Interface mutations in a minibinder against 5-oxoprolinase

The starting design is a 91-residue helical minibinder, modelled with its first and fourth helices against 5-oxoprolinase from Sphingobacterium, whose sequence here may represent a single domain. All structures and binding outcomes are computed rather than measured.

Target: MSTTIQLSRHLLEQFTSYSISELIMLNNDIVETRGWGTDRSTFRNAILRTLVNKGIDISPIITKEDGFSSIQIVKVKIENNVLLPAR

Starting design: SIEEYFFEEFKSLVSDVIKEAYPDLSDEEREELIRRVFEYIVEKAKNGESPSFEETEKFLKKHLPSFLPIEIHYAIHAVLFIIELMKEALQ

Here is the predicted structure of the unmutated complex.
């Protein structure tokens, strides 16, 4: 098992104790940073998966086109358990 | 060796963020920064220690002053993760 996959699992375990507010703040900080390639994707994916595990609907930031799904690299806010793009 | 194996694994987790935070350094200079952080990992792992989030944060802020807070946050998790893996391998 690759170290990146093991780190992702570790992050999911650690983020269980993070609040929804903290997770949103981390996403927003990540999307504003200078790019760090795979490291940024790993961190952000763990945040978003944790939000889903906590009952948040992230579908508004998912783009589906021609059978492909991608996650918009955007700041977010939460309204009624739904994750929405924010400016 | 076990140490070189974990060095390569740790480097793979942080090389992108190091490169972005220290773009003016050579590849060799960036690797030297990574090795200095890795020395902390080896010390903790060999001593069977699990440093706190706060202790690790203080170390990283001191040794990686160009890192942004979010980059420090990521690096803390990477460091703590590798410490625990290395502790198990040395056991």
């Amino acid at each position: 098992m690759s170290t990146t996959i093991q780190l992702s699992r570790h992050l999911l375990e650690q983020f269980t104790s993070y609040s929804i507010s903290e997770l949103i703040m981390l996403n927003n900080d990540i999307v504003e940073t200078r790019g760090w390639g795979t490291d940024r994707s790993t961190f952000r994916n763990a945040i978003l998966r944790t939000l889903v595990n906590k009952g948040i609907d992230i579908s508004p930031i998912i783009t589906k086109e021609d059978g492909f799904s991608s996650i918009q690299i955007v700041k977010v806010k939460i309204e009624n358990n739904v994750l929405l793009p924010a400016r | 060796s076990i140490e070189e194996y974990f060095f390569e694994e740790f480097k793979s987790l942080v090389s992108d963020v190091i490169k972005e935070a220290y773009p003016d350094l050579s590849d060799e200079e960036r690797e030297e920064l990574i090795r200095r952080v890795f020395e902390y990992i080896v010390e903790k792992a060999k001593n069977g220690e699990s440093p706190s989030f706060e202790e690790t944060e203080k170390f990283l802020k001191k040794h990686l002053p160009s890192f942004l807070p979010i980059e420090i946050h990521y690096a803390i998790h990477a460091v703590l993760f590798i410490i625990e893996l290395m502790k198990e391998a040395l056991q």

Binder helix 4 lays Ile70, His73, Tyr74, His77 and Phe81 along a largely hydrophobic surface that includes target Leu7, Leu11, Tyr18, Leu26, Trp36 and Phe43. Helix 1 runs from target Thr3 past Asp39 to the loop spanning Arg34 to Trp36. Each round mutates the baseline, meaning the best binder so far.

Round 1 tests Glu20→Asp + His73→Tyr. Binder Glu20 rests against target Arg34 and Gly35, while His73 hydrogen-bonds to target Tyr18 and contacts Leu26 and Phe43. The pair is predicted to destabilize the complex greatly and is dropped. No reliable binding arrangement emerges; tyrosine may be too large for the histidine site, though neither mutation is tested alone.

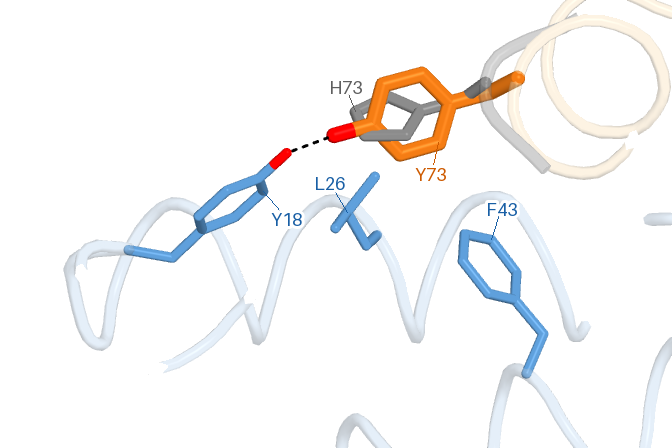
His73→Tyr beside target Tyr18, Leu26 and Phe43, with the old side chain gray, the new one orange and target residues blue. Throughout, dashed lines are the polar contacts of just the one model drawn; the text goes by what most predictions agree on, which may be fewer bonds.

Round 2 introduces Ser12→Gly + Asp16→Gly + Glu20→Ala + Glu57→Lys. Binder Ser12 grazes target Asp39, Asp16 contacts target Trp36, Thr38 and Asp39, Glu20 meets the target loop, and Glu57 has no steady partner. The predicted effect is positive, and all four mutations enter the baseline. Gly16 keeps a backbone hydrogen bond to target Asp39, and Ala20 settles against target Gly35 and Trp36. Removing a carboxylate beside Asp39 plausibly relieves charge repulsion, although the gain belongs to the whole set.

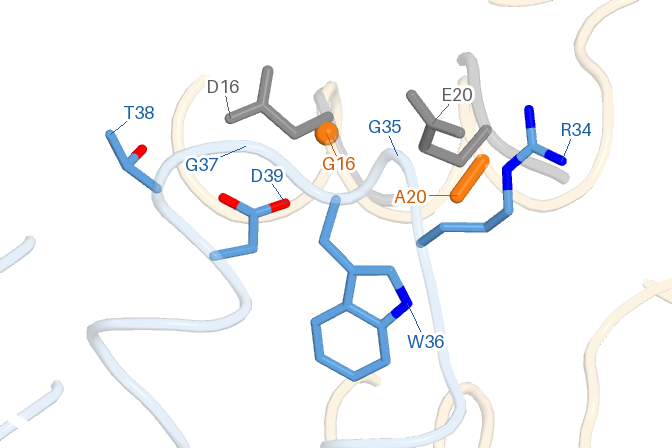
Asp16→Gly and Glu20→Ala along the target segment from Arg34 to Asp39.

Round 3 combines Gly16→Asn + Ile70→Met + His77→Asp + Phe81→Ala. Binder Gly16 bonds to target Asp39, and Ile70 nestles among target Leu26, Asp29, Ile30, Trp36 and Phe43. His77 touches target Leu11 and Gln14 and hydrogen-bonds to Tyr18, while Phe81 covers target Thr3, Gln6, Leu7 and His10. The predicted effect is strongly negative, so the baseline stands. The binder cannot be placed with confidence, perhaps because much of helix 4's packing changes at once.

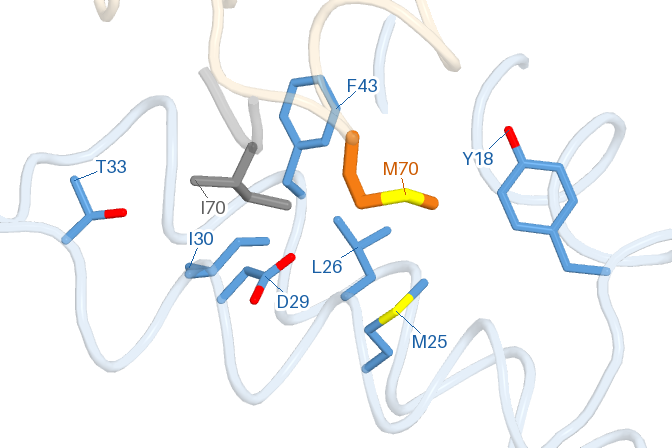
Ile70→Met among target Leu26, Asp29, Ile30 and Phe43.

Round 4 makes Ala20→Asn + Leu85→Pro. Binder Ala20 lies against target Gly35 and Trp36, and Leu85 brushes target Gln6. These mutations are predicted to destabilize the complex severely and are discarded. Asn20 gains a hydrogen bond to the backbone of target Arg34, but helix 1 loses contacts with target Thr3, Leu7 and Asp39. The larger asparagine may displace that helix, and proline may distort helix 4.

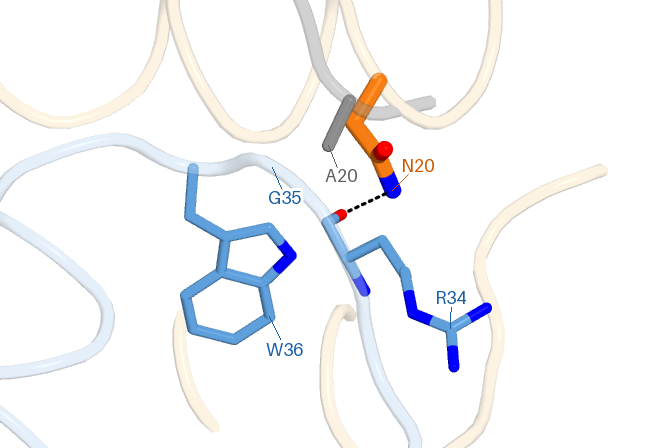
Ala20→Asn next to target Arg34, Gly35 and Trp36.

Round 5 applies Gly12→Thr + Gly16→Ser + Ala20→Ile + His73→Tyr. Both glycines adjoin target Asp39, Ala20 meets the target loop, and His73 bonds to target Tyr18. A large negative effect is predicted, leaving the baseline unchanged. Ser16 lacks the backbone hydrogen bond, Ile20 leans toward target Arg34, and Tyr73 retains only target Leu26. New contacts with target Thr33 and Arg34 apparently cannot replace the lost hydrogen bonds.

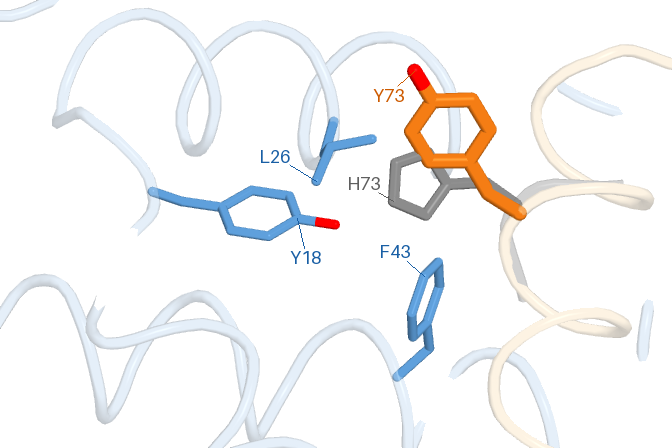
His73→Tyr with target Tyr18, Leu26 and Phe43.

Round 6 tries Glu9→Phe + Val17→Leu + Ala20→Ile + Phe81→Tyr. Binder Glu9 hydrogen-bonds to target Thr3, Val17 and Ala20 touch target Trp36, and Phe81 covers the target's first helix. The set is predicted to destabilize the complex sharply and is not kept. With no dependable placement to inspect, crowding by four larger side chains is only a possible cause.

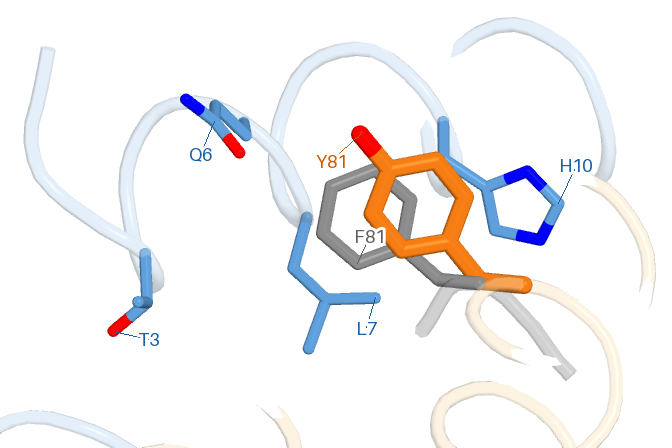
Phe81→Tyr against target Thr3, Gln6, Leu7 and His10.

Round 7 brings Val14→Lys + Gly16→Arg + Val17→Tyr + Phe81→Tyr. Binder Val14 skims target Asp39, to which the backbones of Gly16 and Val17 bond, and Phe81 lies over target Leu7. The predicted effect is heavily negative, and the baseline holds. No clear binding mode results. Although positive charges might complement Asp39, bulky side chains could block its approach to the binder backbone.

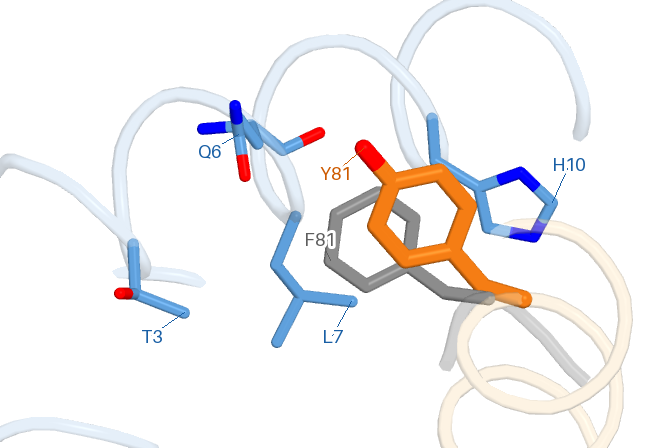
Phe81→Tyr facing target Thr3, Gln6, Leu7 and His10.

Round 8 examines Val14→Lys + Val17→Tyr + Ala20→Asn + His77→Thr. The binder valines sit by target Asp39, Val17 and Ala20 contact target Trp36, and His77 reaches target Leu11, Gln14 and Tyr18. Marked destabilization is predicted, and the variant is set aside. Its position on the target is uncertain. Threonine is probably too short to span the histidine's partners, though the helix 1 mutations may also contribute.

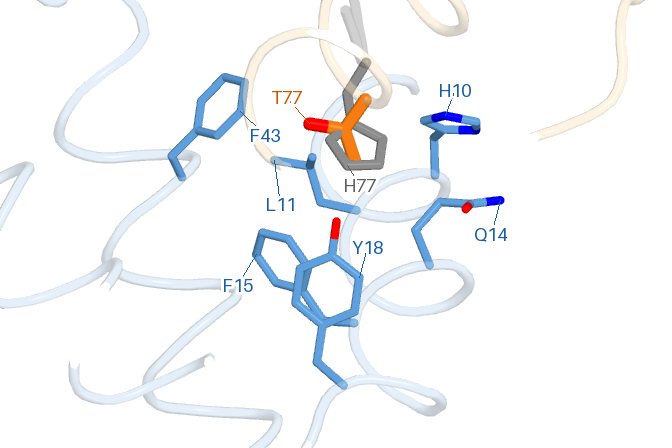
His77→Thr near target Leu11, Gln14 and Tyr18.

Round 9 tests Glu9→Asp + Ala20→Glu + Phe53→Ile + Glu71→Arg. Binder Glu9 bonds to target Thr3, Ala20 and Glu71 contact target Trp36, and Phe53 grazes target Tyr18. The predicted effect is strongly negative, and nothing carries forward. The binder shifts: Arg71 forms a salt bridge with target Asp29, while helix 1 loses contacts with target Thr3 and Leu7 and the bond from Gly16 to target Asp39. The new charge pair seemingly fails to compensate for unseating helix 1.

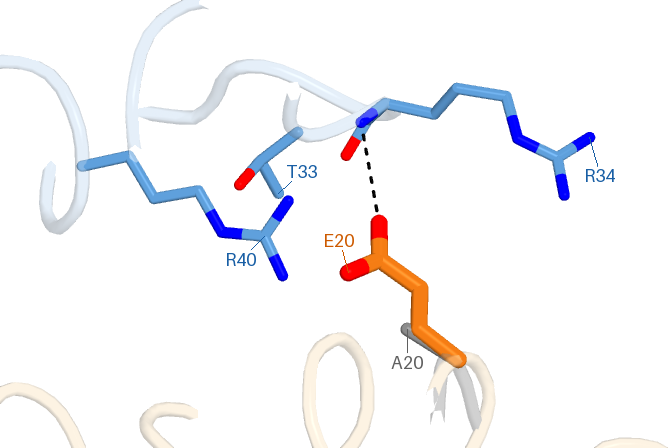
Ala20→Glu near target Thr33, Arg34 and Arg40, with the old binder superimposed on the new pose.

Round 10 pairs Glu9→Gln + Leu13→Val. Binder Glu9 hydrogen-bonds to target Thr3, and Leu13 rests on target Thr3 and Leu7. The pair is predicted to stabilize the complex and joins the baseline. Gln9 preserves the hydrogen bond without a charge, and Val13 keeps the contact with target Leu7. A neutral, more compact surface may fit better, but the contacts do not clearly explain the gain.

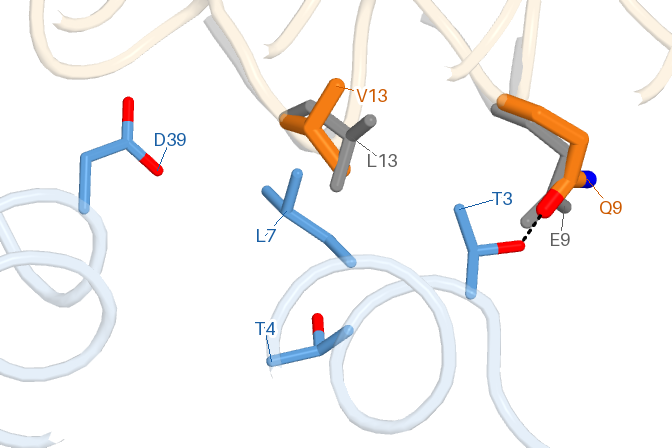
Glu9→Gln and Leu13→Val beside target Thr3, Thr4, Leu7 and Asp39.

Round 11 makes Ala21→Gly + Leu25→Ala + Arg36→Ser + Glu71→Met. Of these binder residues, only Glu71 steadily touches the target, at Trp36. The predicted effect is positive, and the variant becomes the baseline. Met71 also lies against target Trp36, and binder Val13 picks up target Thr3. Flexible, nonpolar methionine probably suits the indole ring better than glutamate does, though indirect effects of the other mutations cannot be excluded.

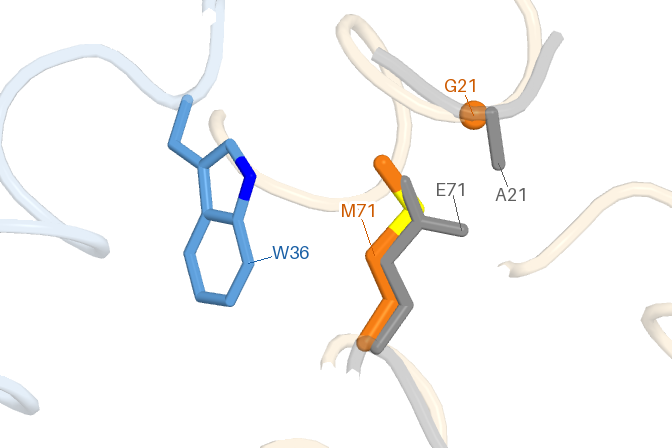
Glu71→Met and Ala21→Gly, shown with target Trp36.

Round 12 introduces Val13→Trp + Ile70→Asn + Met71→Ile + His73→Asp. Binder Val13 touches target Thr3 and Leu7, Met71 touches target Trp36, and Ile70 and His73 share target Leu26 and Phe43. The combination is predicted to destabilize the complex greatly and is rejected. Trp13 and Ile71 keep their positions' partners, but Asn70 retains only target Asp29, and Asp73 only the bond to target Tyr18. Lost hydrophobic packing is the likeliest cause.

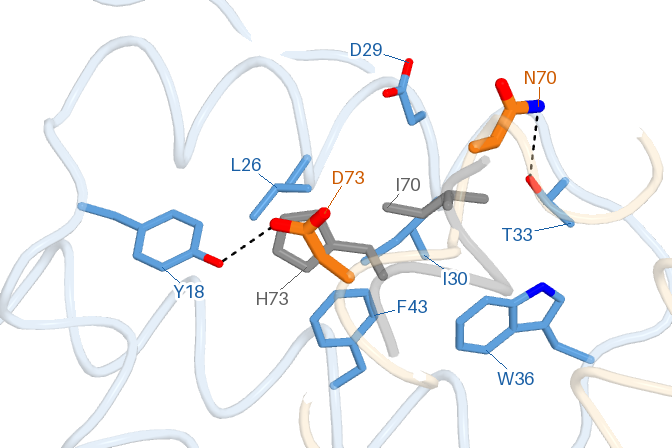
Ile70→Asn and His73→Asp among target Tyr18, Leu26, Asp29, Trp36 and Phe43.

Round 13 applies Ile70→Ala + Phe81→Asn. Binder Ile70 fills the site around target Leu26 and Ile30, while Phe81 spans the target helix from Thr3 to His10. A large negative effect is predicted, so the baseline remains. No convincing arrangement is found, plausibly because nonpolar bulk disappears from both ends of helix 4's contact strip.

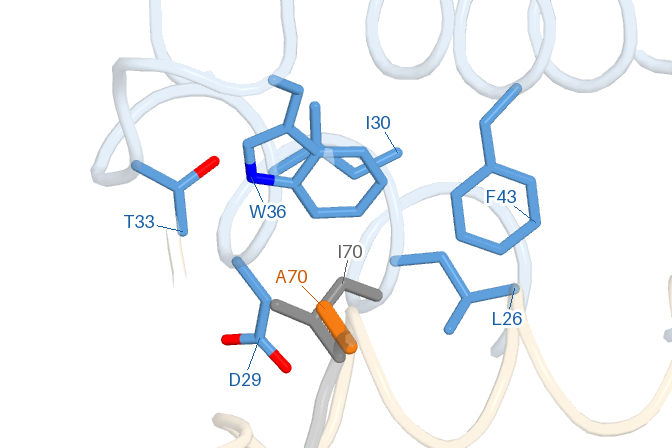
Ile70→Ala near target Leu26, Ile30, Trp36 and Phe43, with the variant overlaid on the earlier design's pose.

Round 14 combines Val13→Thr + Ile70→Met + Phe81→Ala + Ile82→Glu. Binder Val13 and Phe81 share target Thr3 and Leu7, Ile70 sits by target Leu26, and Ile82 brushes target Thr3. Predicted to destabilize the complex severely, the set is dropped. The binder's placement is unresolved; losing the aromatic ring and adding polar groups may undermine packing on the target's first helix.

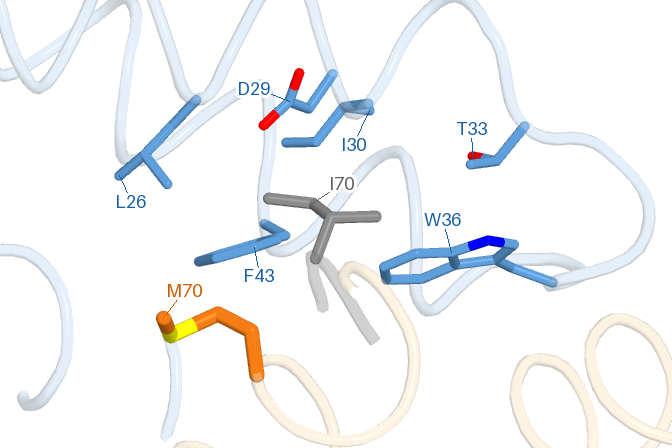
Ile70→Met near target Leu26, Ile30, Trp36 and Phe43, with the variant superimposed on the earlier design's pose.

Round 15 tries Phe53→Asn + Leu85→Phe. These binder residues only lightly touch target Tyr18 and Gln6, respectively. The predicted effect is strongly negative, and neither mutation is kept. Phe85 now presses against target Gln6, while Asn53 has no steady partner. These small contact changes hardly explain the result, though Phe53 may support the binder's own fold.

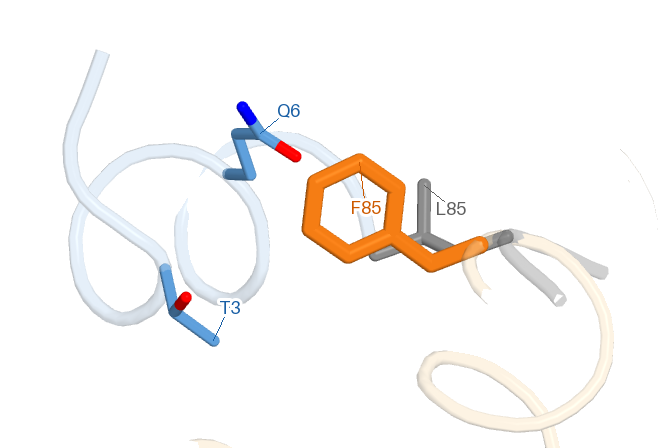
Leu85→Phe beside target Thr3 and Gln6.

Round 16 tests Val14→Leu + Ser15→Pro, at two binder positions that skim target Asp39. The pair is predicted to destabilize the complex, and the baseline stays. Both new residues still only graze Asp39, so the cost may come from proline interrupting the backbone hydrogen bonds of helix 1.

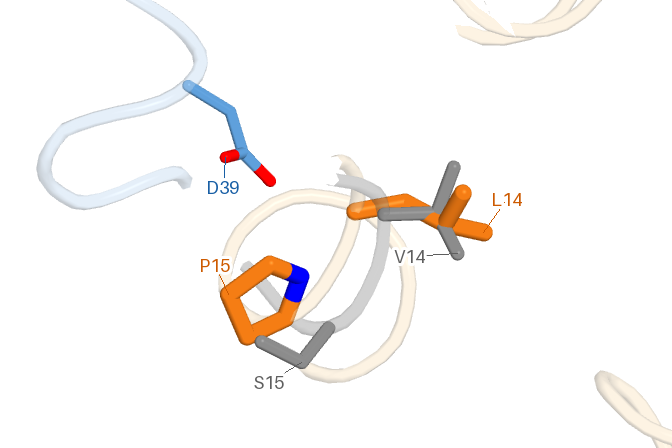
Val14→Leu and Ser15→Pro near target Asp39.

The best design is the round 11 variant, which carries the mutations of rounds 2, 10 and 11 and is predicted to form a far more stable complex than the starting design.

Final design: SIEEYFFEQFKGVVSGVIKAGYPDASDEEREELIRSVFEYIVEKAKNGESPSFEETKKFLKKHLPSFLPIMIHYAIHAVLFIIELMKEALQ

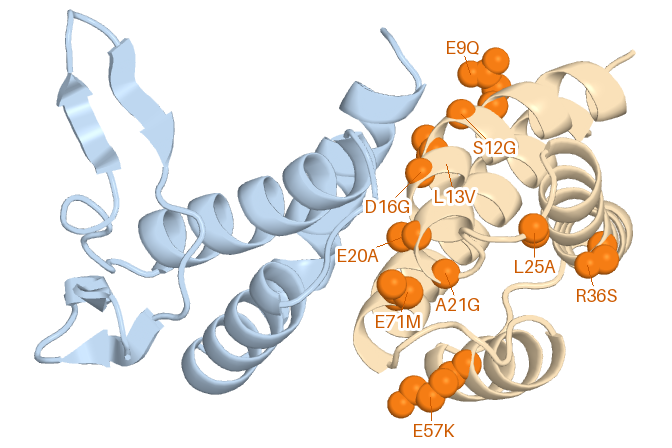
The whole final complex, with the target pale blue, the binder pale orange and side chains that differ from the start as orange spheres.

The predictions favor a binder whose helix 4 carries the interface: branched, nonpolar Ile70 by target Leu26 and Ile30, histidines 73 and 77 packing closely while hydrogen-bonding to target Tyr18, and aromatic Phe81 over target Leu7. Binder Tyr74, never varied, and Met71 both lie against target Trp36. On helix 1, they favor neutral Gln9 for target Thr3, compact valines at 13 and 17, and small residues at 16 and 20, which appear to let the helix approach target Asp39 and the neighboring loop. Because mutations always came in groups, these individual preferences are inferences. The predictions argue against an acid beside target Asp39, bulky residues along helix 1, prolines within helices, replacing either interface histidine, and small or polar residues at binder positions 70 and 81.